# Side-chain swaps in a minibinder against a Pseudomonas DUF1652 protein

The surface covered by the binder was a patch of helices and adjoining loops on a DUF1652 domain-containing protein from Pseudomonas. It mixed hydrophobic, polar and charged side chains.

The target sequence was: MFLSALELRNIIESSFLPKRCQCTLSPDLHMTVKVFGDHETDRVDLVVTGIDAASLNGCREINDLIAELRYDLANPPDSQSSRPRIRAH

The starting design, a helical minibinder of 91 residues, was: SEEEEEEEFLRELFQRIPEPFLTIYMHVAVKIMRLLRRGDEEEVFRFLTPGDMEEMIRIMRRFRRRVPRRFRRRFERMLRSLERLYERMMR

Predicted complex (target, then binder):
Amino acid sequence: MFLSALELRNIIESSFLPKRCQCTLSPDLHMTVKVFGDHETDRVDLVVTGIDAASLNGCREINDLIAELRYDLANPPDSQSSRPRIRAH
Amino acid sequence: SEEEEEEEFLRELFQRIPEPFLTIYMHVAVKIMRLLRRGDEEEVFRFLTPGDMEEMIRIMRRFRRRVPRRFRRRFERMLRSLERLYERMMR
Repeated sequence: MFLSALELRNIIESSFLPKRCQCTLSPDLHMTVKVFGDHETDRVDLVVTGIDAASLNGCREINDLIAELRYDLANPPDSQSSRPRIRAH
Repeated sequence: SEEEEEEEFLRELFQRIPEPFLTIYMHVAVKIMRLLRRGDEEEVFRFLTPGDMEEMIRIMRRFRRRVPRRFRRRFERMLRSLERLYERMMR
């Protein structure tokens, strides 16, 4: 993977500013993104799990992921649990 | 350190210009600069197509006027380095 785990986390977390975002990567390269509410609580506005970080090999893949996450944040999905985000283009 | 300066540059830039495309490309641009300092041009070409480079340069040019004054010199040097690299890719 061209980007390190830290670099990928920084890109994704920076993409949601000013909202706080926590991006974690498991040893099997599955990523979880949590986007928090804007105010004084630790309320989570979006949780997406099971993101295949190994497939994020280029700028297009990363951009597509961020666009999907932003869409989900604006249009909350019914599930806040584990959901695979493996897509072919 | 240079890496700490790069991290501060990115943090301040994104606070002023919270644009997702710019965020992605500026992190990638910093990675490219680090690789070039190590002489790893082949790794850059393995990751990026000429089209990716062209788009990155286009986005940077679009936002260059919004870069905070204290980071303009760094931003411009980075953009010129990427432009020269792109020219080599097209050879």

All structures and outcomes here came from computation, not from measurement. Each trial altered the current lead, the best design up to that point, and was compared with it.

## Trial 1: F to W at position 47

F to W at position 47 gave a binder predicted to be on par with the starting design. Binder F47, in helix 3, lay against target F2, N57 and G58. The larger tryptophan kept the first two contacts and traded target G58 for M1, an apparently even exchange. The swap was not kept.

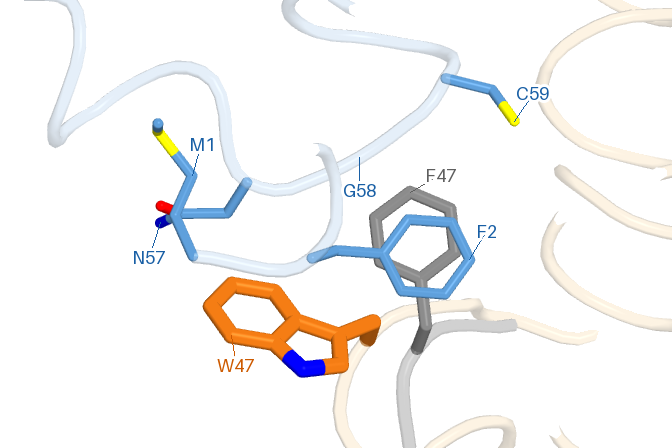
F to W at position 47, with the old side chain in gray, the new one in orange, and target M1, F2, N57, G58 and C59 in blue. The close-ups each come from a single predicted structure, whose polar contacts are dashed; the description keeps to bonds found in a majority of the models.

## Trial 2: H to L at position 27

The H to L swap at position 27 reduced predicted affinity. Binder H27, in helix 2, rested on target N10 and I11, whereas the leucine variant could not be placed reliably. A flat ring may have fitted this site better than a branched chain. Histidine stayed.

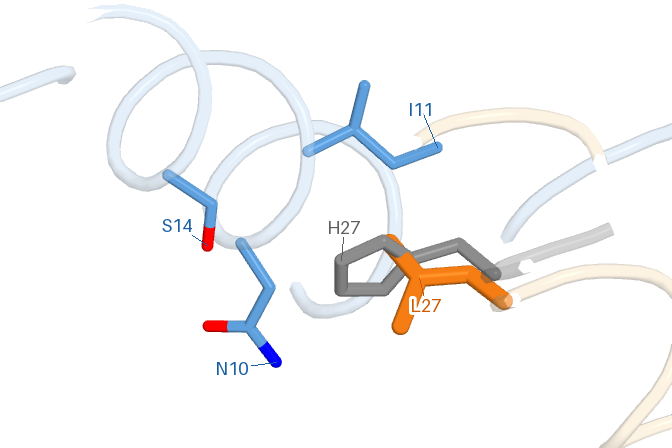
H to L at position 27, near target N10, I11 and S14.

## Trial 3: E to L at position 43

The variant with E to L at position 43 was expected to bind about as tightly as the current lead. Binder E43, in helix 3, only grazed target F2, and leucine found no lasting partner. Added hydrophobicity probably offered little so far out on the rim, and the swap was set aside.

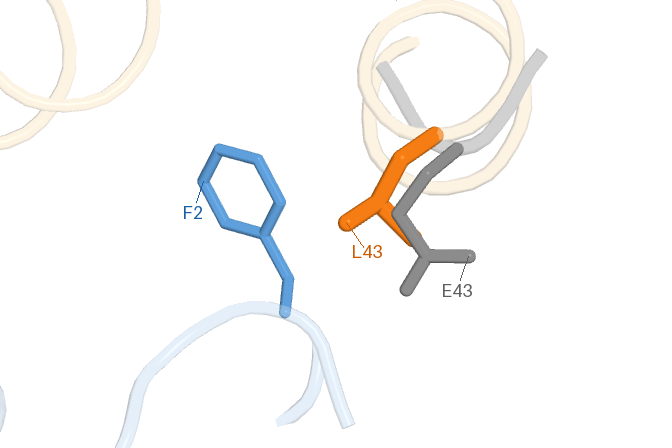
E to L at position 43, near target F2.

## Trial 4: T to I at position 23

The T to I swap at position 23 greatly boosted predicted affinity. Binder T23, in helix 2, touched target S14, and isoleucine reached target S15 as well. Both side chains branch at the beta carbon, but isoleucine replaces the hydroxyl with an ethyl group, so it probably covered more surface while preserving the shape near the backbone. This variant became the current lead.

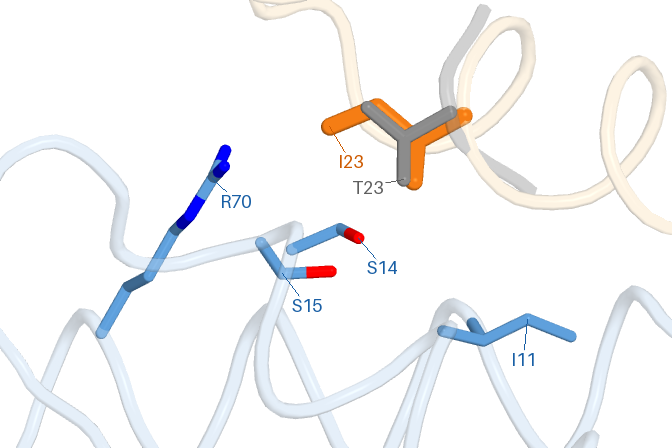
T to I at position 23, near target I11, S14, S15 and R70.

## Trial 5: F to A at position 21

F to A at position 21 gave a binder predicted to be poorer than the current lead. Binder F21, in helix 2, leaned on target N63, while alanine made no stable contact. Binder K31 gained a contact with target F2, but this apparently did not make up for the missing ring. Phenylalanine stayed.

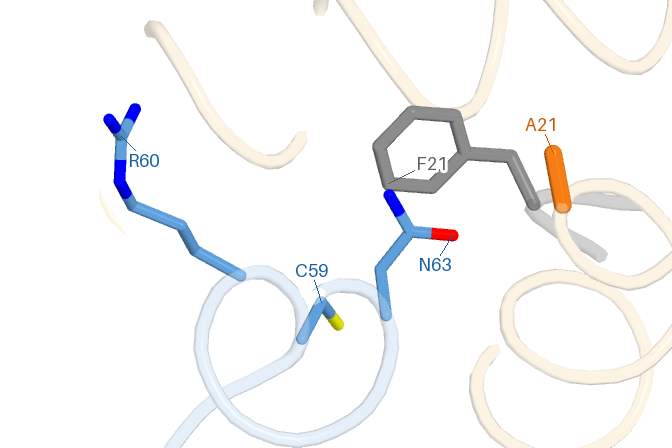
F to A at position 21, near target C59, R60 and N63.

## Trial 6: V to I at position 28

The V to I swap at position 28 lowered predicted affinity. Binder V28, in helix 2, only brushed target L3. Isoleucine reached target C59, but the binder shifted, gaining contacts with target F2, L3 and E7 while binder P20 lost target I66 and binder I24 lost target C59 and I62. One extra carbon seemed enough to unseat the helix, and valine was retained.

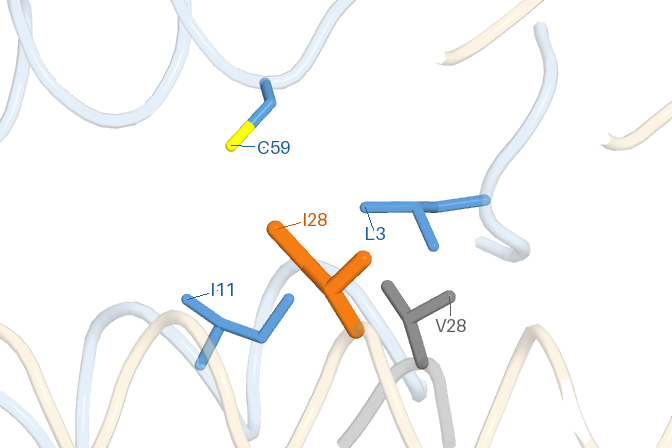
V to I at position 28, near target L3, I11 and C59.

## Trial 7: K to T at position 31

The variant with K to T at position 31 was expected to bind far more weakly than the current lead. Binder K31, in helix 2, lay along target E7 and formed a salt bridge with it. With threonine, no dependable binding arrangement emerged, plausibly because a short, neutral side chain could replace neither the reach nor the charge. Lysine stayed.

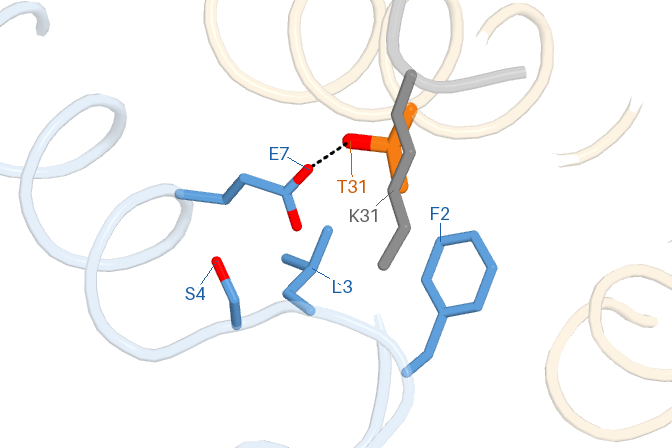
K to T at position 31, near target F2, L3, S4 and E7.

## Trial 8: I to L at position 23

The I to L swap at position 23 severely compromised predicted affinity. Leucine met target S14 and S15 as isoleucine had, and binder K31 and L35 even gained contacts with target F2, so the contacts did not explain the loss. The site may have needed beta branching as well as hydrophobicity, with threonine and leucine each supplying only one. Isoleucine was retained.

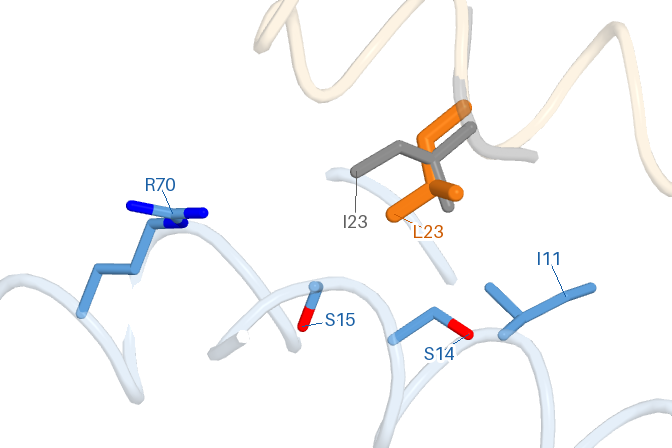
I to L at position 23, near target I11, S14, S15 and R70.

## Trial 9: F to G at position 14, D to V at 52, E to W at 55

Together, these swaps gave a binder predicted to be far poorer than the current lead. Binder F14, in helix 1, had covered target S14. In helix 4, binder D52 had grazed target M1, and binder E55 had no regular partner. The variant could not be placed with confidence and was dropped. Glycine removed a ring and may have destabilized its helix, but no single swap could be blamed.

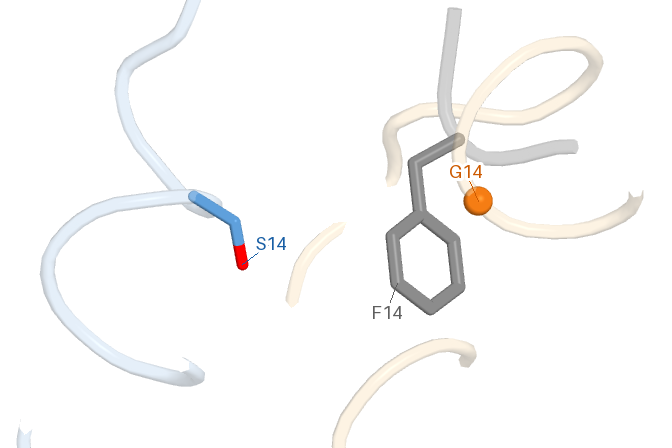
F to G at position 14, near target S14.

## Trial 10: F to I at position 21

The F to I swap at position 21 reduced predicted affinity. Isoleucine preserved the contact with target N63, and binder V28 and L48 picked up target F2, so the contacts alone gave no explanation. Taken with the alanine result, this suggested that the broad aromatic face mattered. The current lead was unchanged.

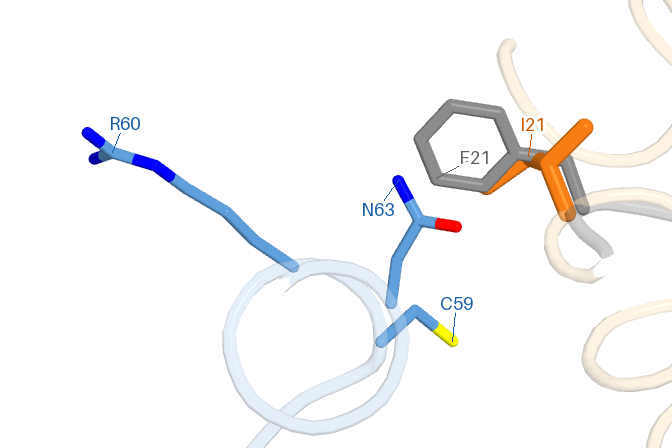
F to I at position 21, near target C59, R60 and N63.

## Trial 11: P to G at position 20

The variant with P to G at position 20 was expected to bind far more tightly than the current lead. Binder P20, early in helix 2, sat against target I66 and R70, whereas glycine only skimmed target N63 and R70. However, hydrogen bonds appeared between the binder F21 backbone and target N63, between the backbones of binder F47 and target F2, and between binder D52 and the target M1 backbone. Removing the rigid ring may have let the binder settle more favorably. The swap was carried forward alongside binder I23.

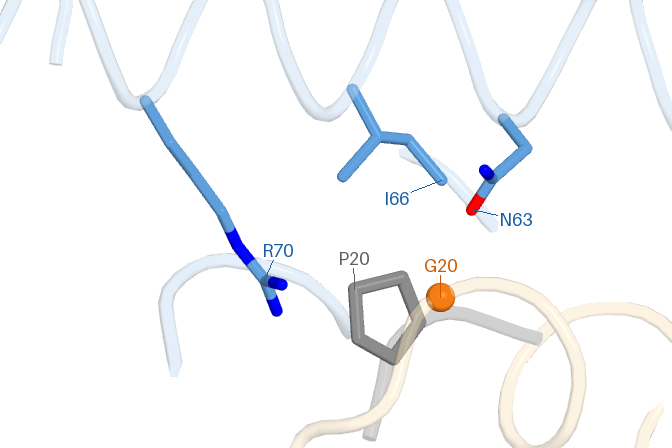
P to G at position 20, near target N63, I66 and R70.

## Trial 12: I to D at position 24

The I to D swap at position 24 badly compromised predicted affinity. Binder I24, in helix 2, nestled among target I11, C59, I62, N63 and I66, while the aspartate variant had no reliable placement. Burying a charge in this largely hydrophobic pocket was probably too costly. Isoleucine stayed.

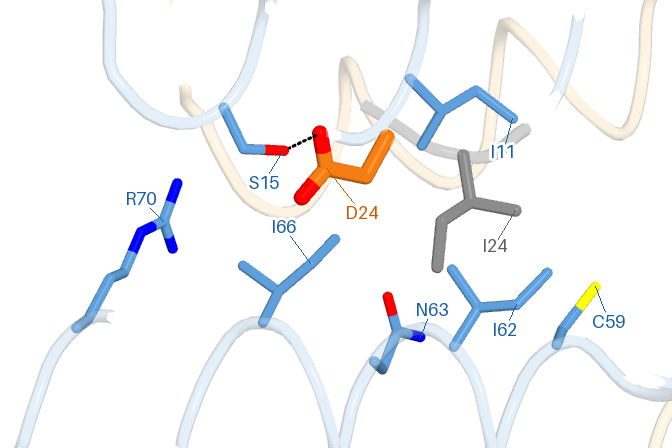
I to D at position 24, with target residues including I11, C59, I62, N63 and I66.

## Trial 13: V to I at position 28, with glycine at 20

V to I at position 28 now gave a binder predicted to be far poorer than the current lead. Valine lightly touched target M1 and L3, and isoleucine touched target L3 and C59 just as lightly. The hydrogen bonds from binder F47 and D52 to the target backbone disappeared, again suggesting that extra bulk here disturbed contacts elsewhere. The swap was dropped.

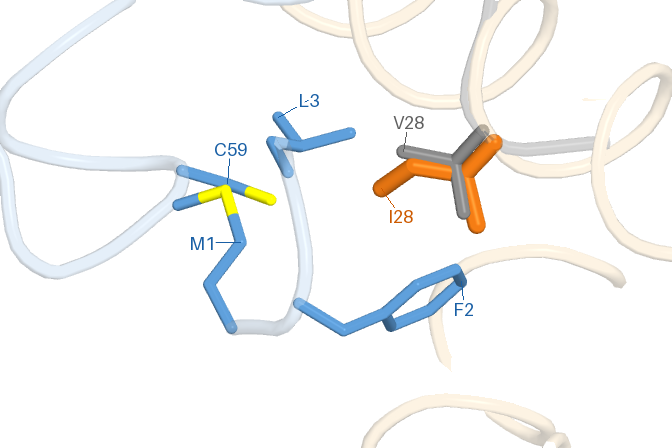
V to I at position 28, near target M1, F2, L3 and C59.

## Trial 14: F to E at position 21, V to I at 28, L to V at 48

These swaps sharply reduced predicted affinity. Glutamate lost the hold of binder F21 on target C59 and N63, including the backbone hydrogen bond. Binder I28 reached target C59, and binder loop position 48 traded target M1 for a glancing contact with target C59. The binder shifted, gaining some contacts but pulling its R11 and Q15 off target L17 and breaking the bond from its P18 backbone to target R70. Changes at binder positions 21 and 28 had already hurt separately, so both plausibly contributed. None was kept.

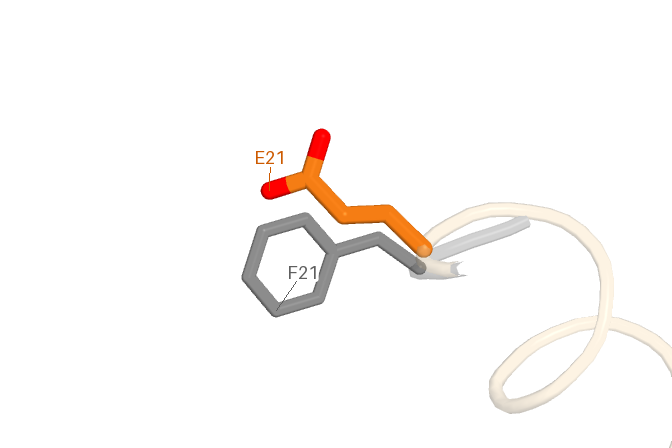
F to E at position 21, with the old binder laid onto the new pose and no target residue close enough to draw.

## Trial 15: Q to L at position 15, F to R at 45, F to N at 47

This variant was expected to bind more tightly than the current lead. In helix 1, binder Q15 had touched target L17, and leucine added target P18, a sensible match for that nonpolar loop. Binder position 45, in helix 3, made no stable contact before or after. Binder N47 rested against target F2 in place of the earlier backbone hydrogen bond.

Elsewhere, binder F21, I23 and V28 gained target R60, S14 and F2, respectively, while binder I24, H27 and L48 lost their links to target I11, S14 and M1. The leucine may have helped, but its effect was not isolated. All three swaps were carried forward.

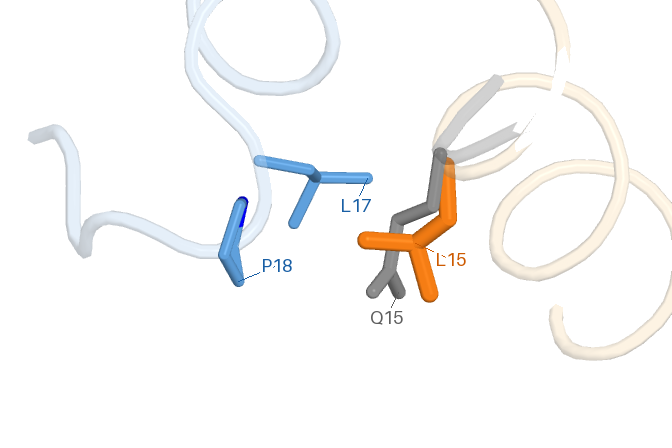
Q to L at position 15, near target L17 and P18.

## Trial 16: F to Y at position 14, L to K at 15, L to I at 35

These swaps greatly compromised predicted affinity. Binder Y14 still met target S14, and binder I35 still met target F2. Binder K15, however, lost target L17 and P18, and binder I23 lost target S14. A charge facing the nonpolar loop was a plausible cause, although the other swaps could have contributed. The current lead stood.

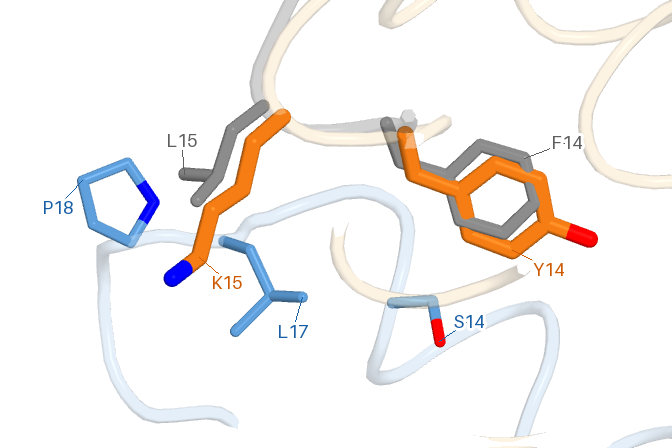
F to Y at position 14 and L to K at position 15, near target S14, L17 and P18.

## Trial 17: Y to F at position 25, H to F at 27, L to I at 48

These swaps gave a binder predicted to be on par with the current lead. Each position kept its partners: binder F25 lay on target C59, binder F27 on target N10 and I11, and binder I48 on target F2. This fitted the idea that position 27 suited a ring, though opposing effects could have canceled. The swaps were not kept.

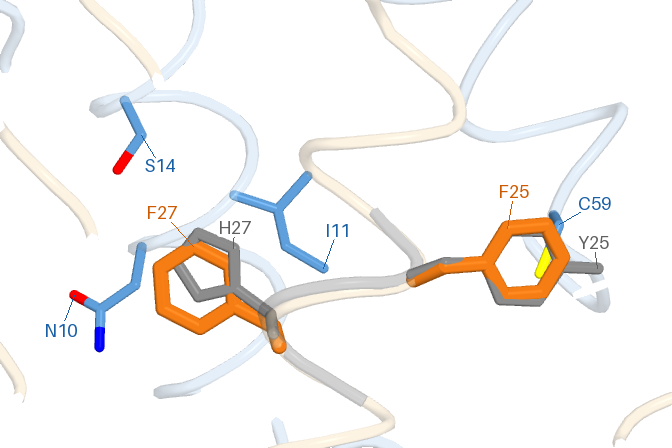
H to F at position 27 and Y to F at position 25, near target N10, I11, S14 and C59.

## The final design and the target's preferences

The best design came from trial 15 and carried Q to L at position 15, P to G at 20, T to I at 23, F to R at 45 and F to N at 47. It was predicted to bind far better than the start, with a confidently modelled interface.

Its sequence was: SEEEEEEEFLRELFLRIPEGFLIIYMHVAVKIMRLLRRGDEEEVRRNLTPGDMEEMIRIMRRFRRRVPRRFRRRFERMLRSLERLYERMMR

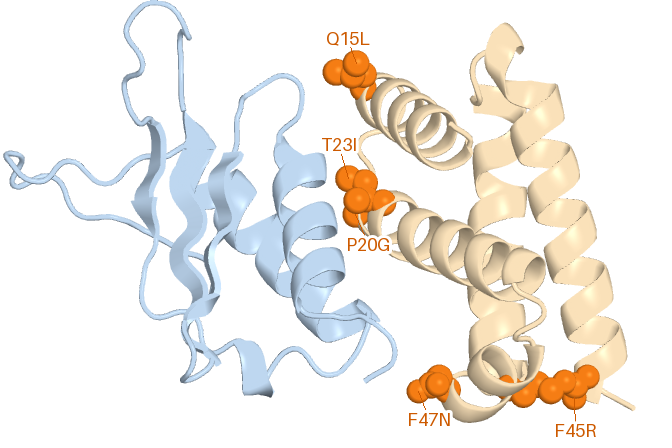
The final complex, with the target in pale blue, the binder in pale orange, and side chains that differ from the start as orange spheres.

Binder helix 2 carried most of the interface. There the predictions favored glycine over proline at position 20, an aromatic ring at 21 against target N63, and isoleucine at 23 against target S14 and S15. They also favored a hydrophobic residue at 24 beside target I62 and I66, probably a ring at 27 over target N10 and I11, a compact valine at 28, and lysine at 31 paired with target E7.

On the flanks, where the evidence came from combined swaps, the predictions leaned toward binder F14 on target S14 and a nonpolar binder residue at 15 against target L17 and P18. Binder I32, L35, N47 and L48 gathered around target F2, with position 47 accepting quite different side chains.

The predictions disfavored a buried charge at binder position 24, loss of the ring at 21 or 27, and a short, neutral residue at 31. They also disfavored two seemingly conservative choices, leucine at 23 and isoleucine at 28, suggesting that this target was sensitive to side-chain shape as well as hydrophobicity.